The target was the FAD-binding FR-type domain of Na(+)-translocating NADH-quinone reductase subunit F from Klebsiella pneumoniae subsp. pneumoniae.

Target sequence: VKKWECEVISNDNKATFIKELKLRIPEGEVVPFRAGGYIQIECPPHKVAYADFDVPDEYRSDWDKFNLFRYVSEVKEPTLRAYSMANYPEEKGIIMLNVRIATPPPKVPDAPPGIMSSYIWSLKPGDKVTISGPFGEFFAK

Starting nanobody binder, numbered sequentially along its chain like the target: QVQLVESGGGLVQPGGSLRLSCVASGFTFDSYDNLQVGWFRQAPGKEREGLSLILINSGGKTSYSDSVKGRFTISRDNAKNTVYLQMNSLKPEDTAVYYCVARIPRGTKLKTYWGQGTQVTVSS

The predicted pose of the binder on its target:
């Protein structure tokens, strides 16, 4: 299993609750892409306040309506999670993820928010992210 | 228990259309920030063939095999916990058992679950 330290190129909203995270792979490296392939993302211990998320004005009304800015995600140990790659096969040197913010269910509003999605939503251009892989063979066989 | 139940199969003439549904239970699409759902098929005497994939909570991005691209469309309705496969311009070669497949995040891996399948027959 290979590991890469990738640089965040962009982390912009594609929809109200979805960010498109683009990561630059280190120069000279290749992460073979296949449709349905996935990687593992590492996150360190972190504390992320949803009030600090970069949510464009056009999407903020729904965030206010559901009181989503009240959440804080605090994670005290390093965590590793699988994430599907959303690249087209022709895209080289980049890993692209579409990440939905995983808020607590309406029936369990006091549940903690999703660990990795909260971490990813906090990332800014220039931040470093460690990934490993690739994994997955959805269309294999 | 995770279950995937396909429906909408049947007999159809060449050139016709069918829409398959896959209803998931034992989990909800909105509970996972990294979920893949898709379709495979298996014709008699052939290996299983992956057809289409949708990344449910990664923006709904879709992928298709060359054999069905342009004719089949995958979509989802998260409120109904359902994925669809719209199959147009059907050919006798599309005759197969069609399976819904979900790959659900379990920590560092995506664990694979299969439905029981629905028969599609394309014949005059």
């Amino acid at each position: 299993v290979k590991k890469w330290e990738c640089e965040v190129i962009s982390n912009d909203n594609k929809a109200t609750f979805i960010k498109e995270l683009k990561l630059r792979i280190p120069e000279g490296e290749v992460v073979p892409f296949r449709a349905g392939g996935y990687i593992q993302i590492e996150c360190p211990p972190h504390k992320v306040a949803y009030a600090d998320f970069d949510v464009p004005d056009e999407y903020r009304s729904d965030w206010d309506k559901f009181n989503l800015f009240r959440y804080v995600s605090e994670v005290k140990e390093p965590t590793l999670r699988a994430y599907s790659m959303a690249n087209y096969p022709e895209e080289k040197g980049i890993i692209m993820l579409n990440v939905r913010i995983a808020t607590p269910p309406p029936k369990v509003p006091d549940a903690p928010p999703g660990i990795m999605s909260s971490y990813i939503w906090s990332l800014k251009p220039g931040d470093k992210v460690t990934i490993s892989g690739p994994f997955g063979e959805f269309f294999a066989k | 228990q995770v279950q995937l139940v396909e429906s909408g199969g049947g007999l159809v003439q060449p050139g016709g259309s069918l829409r398959l549904s896959c209803v998931a239970s034992g989990f909800t699409f909105d509970s996972y920030d990294n979920l893949q759902v898709g379709w495979f098929r298996q014709a008699p005497g052939k290996e299983r063939e992956g057809l289409s994939l949708i990344l449910i909570n990664s923006g709904g991005k879709t992928s298709y095999s060359d054999s069905v691209k342009g004719r089949f469309t995958i979509s989802r309705d998260n409120a109904k916990n359902t994925v669809y496969l719209q199959m147009n311009s059907l050919k006798p070669e599309d005759t197969a058992v069609y399976y819904c497949v979900a790959r659900i995040p379990r920590g560092t891996k995506l664990k694979t679950y299969w439905g029981q399948g629905t028969q599609v027959t394309v014949s005059s």

All structures and effects on binding were computed predictions rather than measurements.

## Design 1: K61T and K109R

The binder's Lys61, in CDR2, hydrogen-bonded to the backbone of target Asn87 and lay against target Tyr88. Its Lys109, in CDR3, grazed target Tyr38 and Ala82. With the replacements K61T and K109R, the design ranked worse than the starting nanobody, which remained the reference, the best design so far. The shorter Thr61 rested on target Asn87 without either old contact, while Arg109 stayed peripheral. The cost could not be assigned to either replacement.

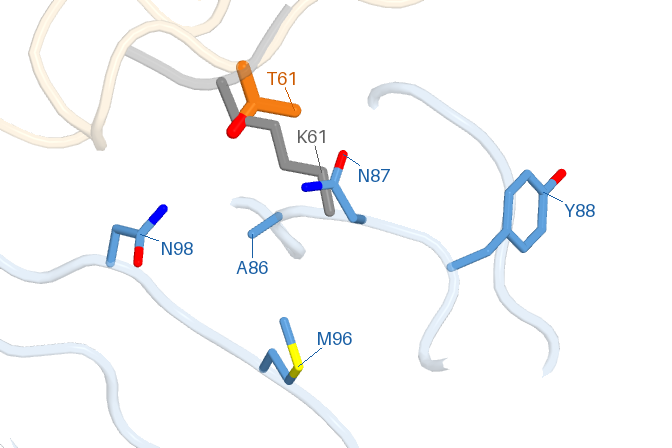
K61T, with the old side chain gray, the new one orange, and target residues including Asn87 and Tyr88 blue. The close-ups each come from a single predicted structure, whose polar contacts are dashed; the text goes by what most predictions agree on, which may be fewer bonds.

## Design 2: L53Q and K109D

L53Q put a polar amide where the binder's Leu53 met target Phe138, and K109D reversed a charge near target Tyr38 and Ala82. Predicted binding was greatly reduced. No reliable pose emerged, so new contacts could not be read. Glutamine may have suited the aromatic ring poorly, although the new negative charge could also have mattered.

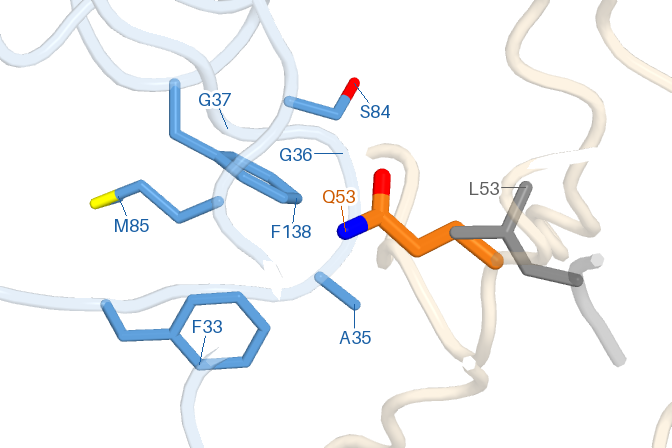
L53Q, with target Phe138, Gly36 and their neighbors.

## Design 3: K61T and R106E

K61T again removed the lysine beside target Asn87 and Tyr88, while R106E changed a CDR3 residue with no stable target contact. The pair was predicted to be harmless but was not kept. Thr61 only brushed target Ala86 and Asn98. Among other shifts, binder Asp30 gained a salt bridge to target Arg100 and binder Arg103 lost its hydrogen bond to target Gly36, so gains and losses may have balanced.

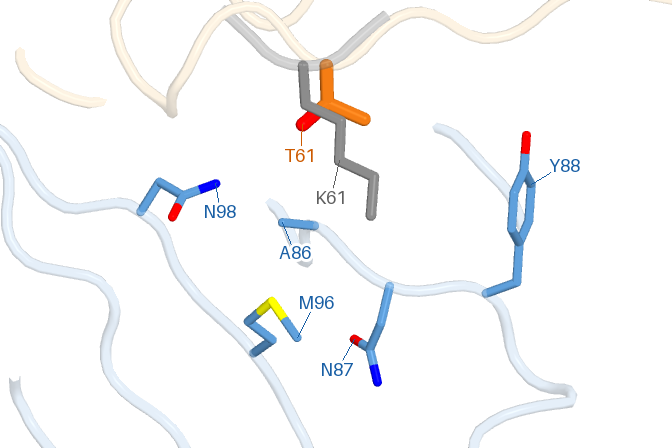
K61T, with target Ala86, Asn87, Tyr88 and Asn98.

## Design 4: K61V

K61V alone exchanged that lysine, which touched target Asn87 and Tyr88, for a small hydrophobic residue. Predicted binding was essentially unchanged, and the reference stood. Valine made only glancing contact with target Ala86 and Asn98, suggesting that the lysine's contacts were dispensable in the starting binder.

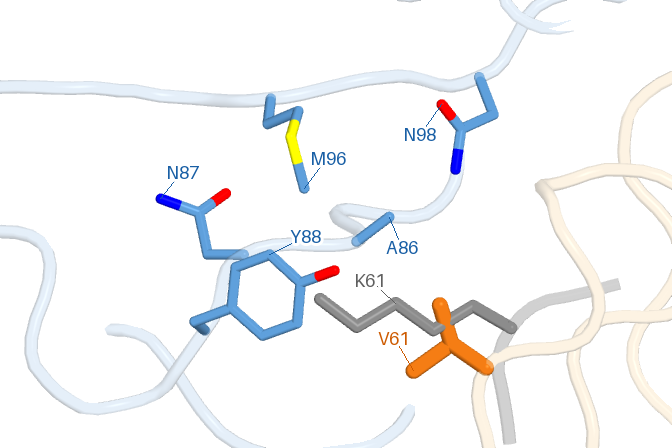
K61V beside target Ala86, Asn87, Tyr88 and Asn98.

## Design 5: G38F

The binder's Gly38, in CDR1, scarcely reached target Phe138, and G38F gave it an aromatic ring. The design ranked about the same and was not carried forward. The ring settled against target Gly36, Phe138 and Phe139, but binder Leu53 and Ser63 lost their contacts with those phenylalanines. It apparently displaced existing packing as much as it added any.

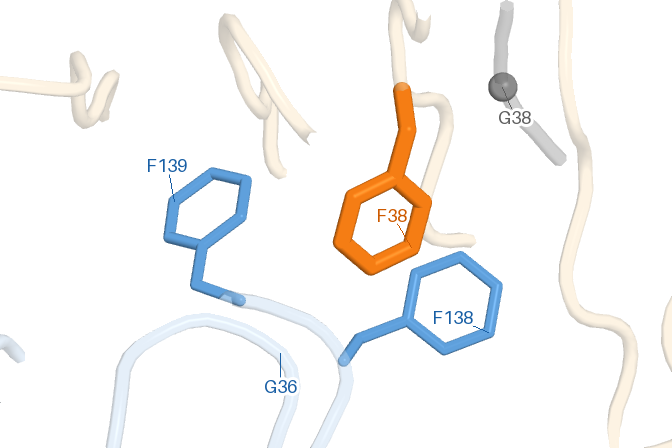
G38F, with target Gly36, Phe138 and Phe139.

## Design 6: I56L

I56L moved the branch point of a CDR2 side chain that had no persistent target contact. The modelled interface improved, and this design became the reference. Leu56 made no lasting contact either, but binder Asp33 gained a salt bridge to target Arg100, while some packing on target Ala82 and Ala86 disappeared. The benefit was probably indirect, perhaps through loop shape.

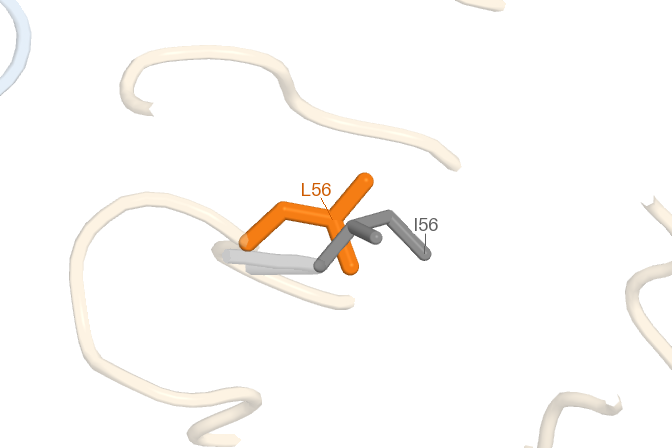
I56L, with the old binder laid onto the new pose and no target residue close enough to draw.

## Design 7: N34S and L110Y

In the new reference, binder Asn34 lay against target Tyr83 and hydrogen-bonded through its backbone to target Ser84, while binder Leu110 rested on target Tyr38. N34S with L110Y was computed to be strongly unfavorable. The binder adopted a different pose, with both new residues against target Arg81 and the serine bonded to the backbone of target Ala82. Shrinking one side chain while enlarging the other may have spoiled the original fit.

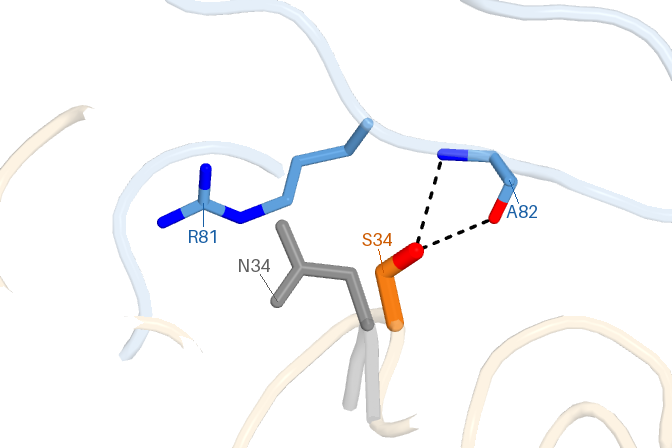
N34S near target Arg81 and Ala82, with the old binder laid onto the new pose.

## Design 8: D30E and K61V

The backbone of binder Asp30 hydrogen-bonded to target Arg100, and binder Lys61 now engaged the target's Ala86 backbone and Tyr88. With D30E and K61V, the modelled interface deteriorated sharply. Neither new residue held a target contact, binder Asp33 lost its salt bridge, and binder Val101 left target Phe138. Since K61V had been tolerated earlier, the longer acid was the likelier cause, although the background had changed.

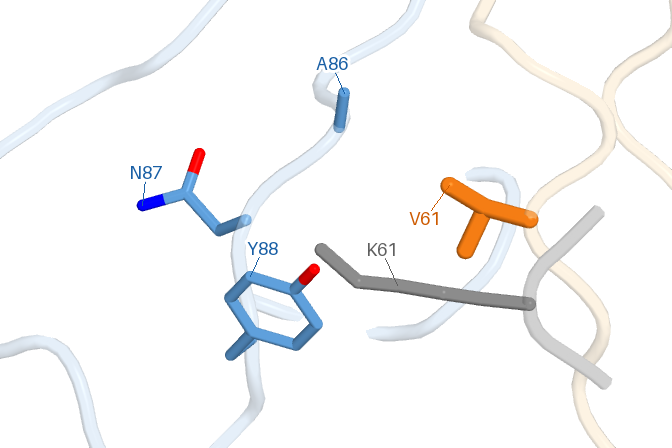
K61V, with target Ala86, Asn87 and Tyr88.

## Design 9: D33S and K61V

D33S removed the CDR1 acid that touched target Ile18 and paired with target Arg100, and K61V removed the lysine at target Ala86 and Tyr88. The combination was predicted to be harmful. Ser33 had no stable partner, and Val61 kept the tyrosine contact without the hydrogen bond. Binder Arg103 also lost its bond to the backbone of target Gly136. These losses may have outweighed a new salt bridge from binder Asp30 to target Arg100.

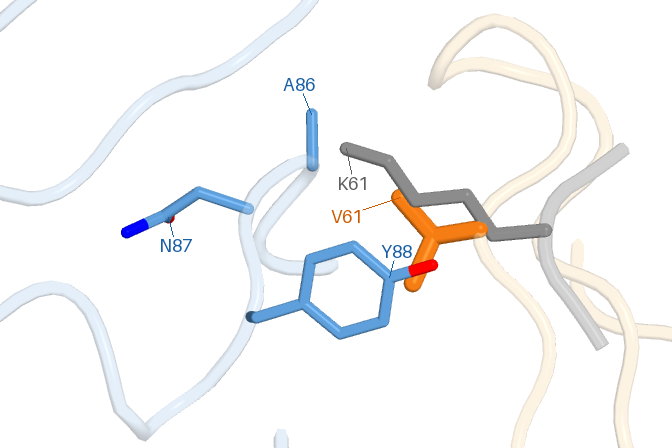
K61V near target Ala86, Asn87 and Tyr88.

## Design 10: D33S and K109L

D33S, at target Ile18 and Arg100, was next paired with K109L, which replaced the lysine skimming target Tyr38 and Ala82. Predicted binding was slightly improved, and both replacements joined I56L in the reference. Ser33 again lacked a steady contact, Leu109 remained marginal, and binder Arg103 gained packing against target Gly136. These contacts did not clearly explain the gain.

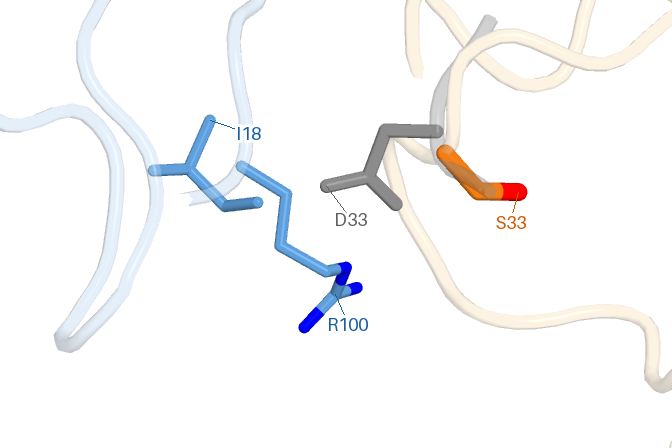
D33S, with target Ile18 and Arg100.

## Design 11: G60D and K61V

G60D placed an acid at a CDR2 glycine with no regular target contact, while K61V replaced the lysine at target Ala86 and Tyr88. This design ranked worse. Asp60 found no partner, and Val61 kept only the tyrosine contact. Binder Ser33 gained hydrogen bonds, but binder Ser31 lost its bond to target Arg100 and binder Tyr32 left target Lys14 and Ile18, possibly a poor exchange.

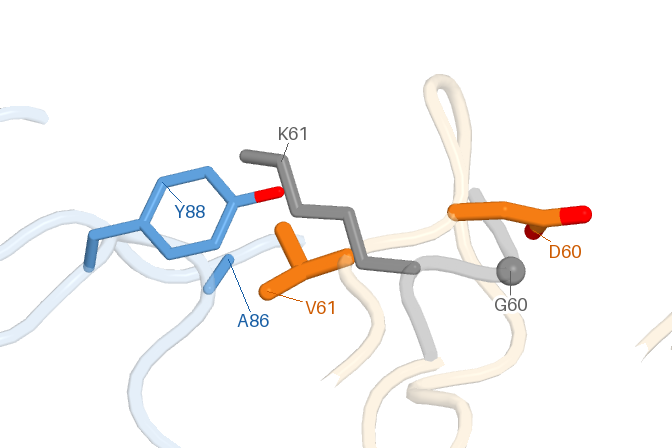
K61V and G60D, with target Ala86 and Tyr88.

## Design 12: D30E and G60D

Binder Asp30 only grazed target Arg100 in this reference, and binder Gly60 had no stable contact. Together, D30E and G60D were computed to be unfavorable. The backbone of Glu30 bonded to target Arg100, while Asp60 stayed unengaged. The binder's Ser31 and Tyr32 lost the same contacts as in design 11, again suggesting a costly rearrangement of CDR1.

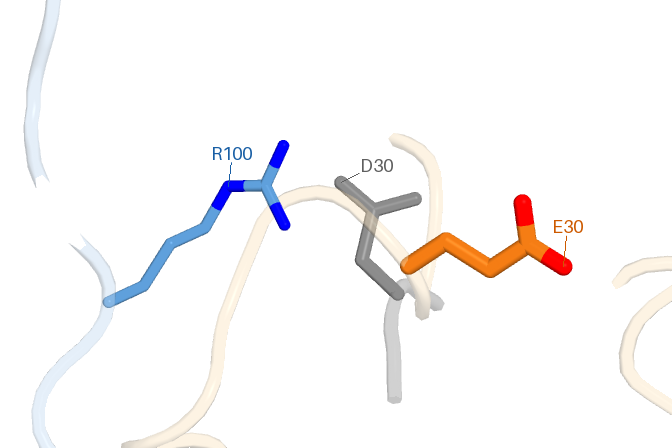
D30E, with target Arg100.

## Design 13: N57P and G60D

Binder Asn57 hydrogen-bonded to the backbones of target Ser84 and Met85 and, through its own backbone, to target Asn98. N57P was combined with G60D at the unengaged glycine, and predicted binding was reduced. Pro57 held no contact, Asp60 brushed target Tyr88, and binder Tyr32 again lost packing. Proline cannot donate hydrogen bonds and restricts the backbone, which plausibly contributed.

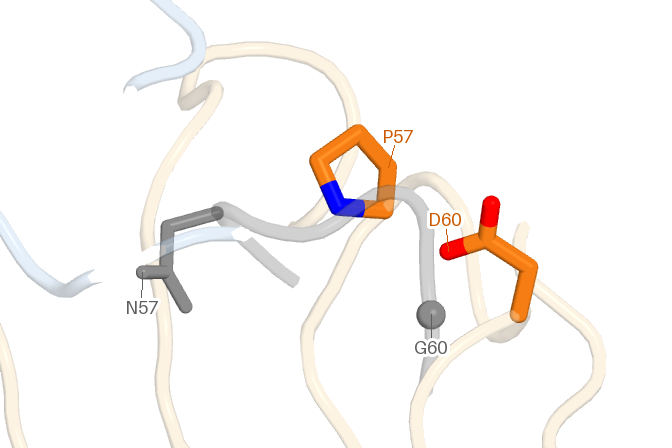
N57P and G60D, with the old binder laid onto the new pose and no target residue close enough to draw.

## Design 14: D30E and L53V

D30E lengthened the acid near target Arg100, and L53V shortened the leucine against target Phe138. The design ranked far worse. Glu30 hardly reached the arginine, Val53 touched target Phe138 and Phe139, and the binder's Ser31 and Tyr32 contacts were lost as before. Valine may have fitted less well than leucine, but the contacts did not explain so large a drop.

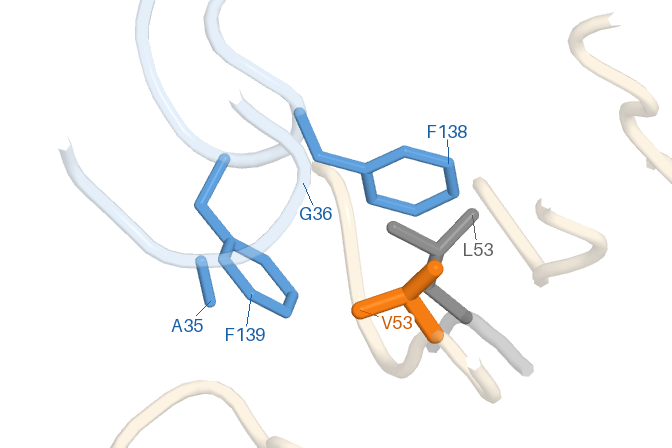
L53V, with target Ala35, Gly36, Phe138 and Phe139.

## Design 15: D30E

D30E was then made alone, at the aspartate lightly touching target Arg100. The modelled interface deteriorated. Glu30 gained a backbone bond to that arginine, but binder Ser31 lost its own, and binder Tyr32 left target Lys14 and Ile18. One extra methylene apparently sufficed to disturb CDR1, and new bonds from binder Ser33 did not compensate.

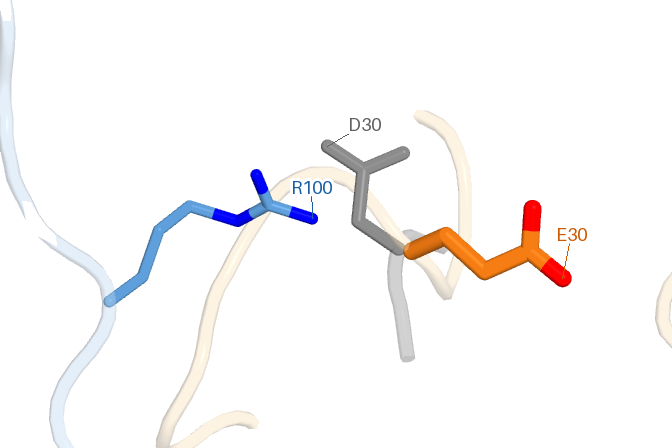
D30E beside target Arg100.

## Design 16: S33D and L55N

S33D restored the acid where serine had no steady contact, and L55N replaced a CDR2 leucine that just reached target Gly36. The pair was predicted to be slightly helpful and was kept. Asp33 regained its salt bridge to target Arg100, and Asn55 bonded to the backbone of target Met85. Binder Asn57 moved its bonding from the backbones of target Ser84 and Met85 to that of target Asn98. Better polar pairing was a likely reason, though neither replacement was tested alone.

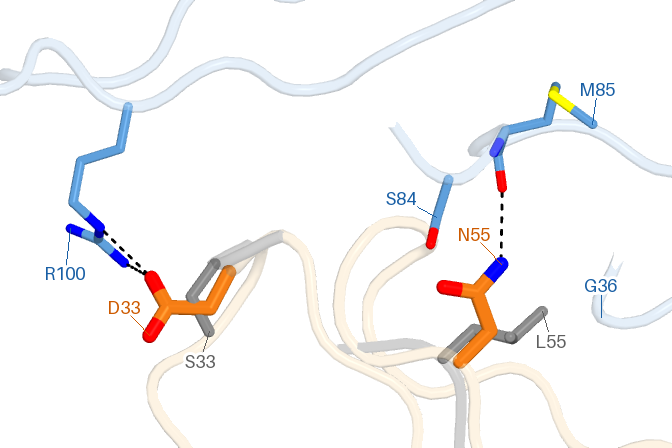
L55N and S33D, with target Gly36, Ser84, Met85 and Arg100.

## What the predictions favored

Design 16 was the best overall. With the net replacements L55N, I56L and K109L, it ranked far better than the start and had a confidently predicted interface.

Final sequence: QVQLVESGGGLVQPGGSLRLSCVASGFTFDSYDNLQVGWFRQAPGKEREGLSLINLNSGGKTSYSDSVKGRFTISRDNAKNTVYLQMNSLKPEDTAVYYCVARIPRGTLLKTYWGQGTQVTVSS

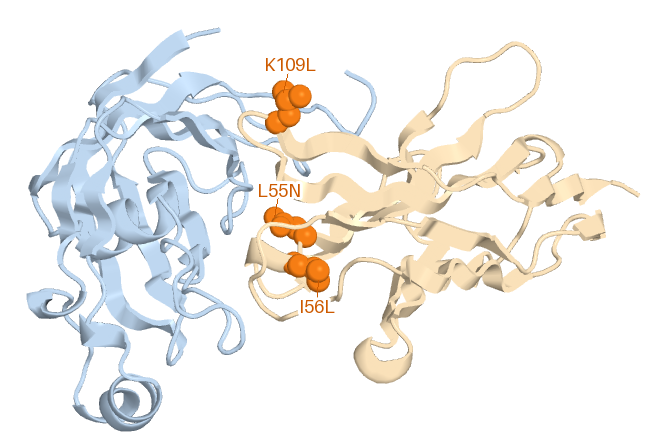
The final complex, with the target pale blue, the binder pale orange, and side chains differing from the start as orange spheres.

The predictions favored a largely hydrophobic cover for target Phe138 and Phe139, supplied by the binder's Phe40, Leu53 and Val101 together with Arg103. Exposed target backbone at Gly36, Ala82, Ser84, Met85 and Asn98 was met by amides: the binder's Asn34, Gln36, Asn55 and Asn57. In CDR3, Gly107 paired with the backbone of target Ala82, and Leu110 covered target Tyr38.

In CDR1, the preferred model placed the aromatic Tyr32 against target Lys14 and Ile18 and the acidic Asp33 at target Arg100, although serine at 33 was tolerated alongside Leu109. Leucine was favored at binder position 56 despite lacking a steady contact.

The predictions argued against glutamate at binder position 30 and, less certainly because they came in pairs, against L53Q, L53V, N57P, G60D, K109D, N34S and L110Y. Neither adding bulk at binder position 38 nor replacing Lys61 brought a predicted gain.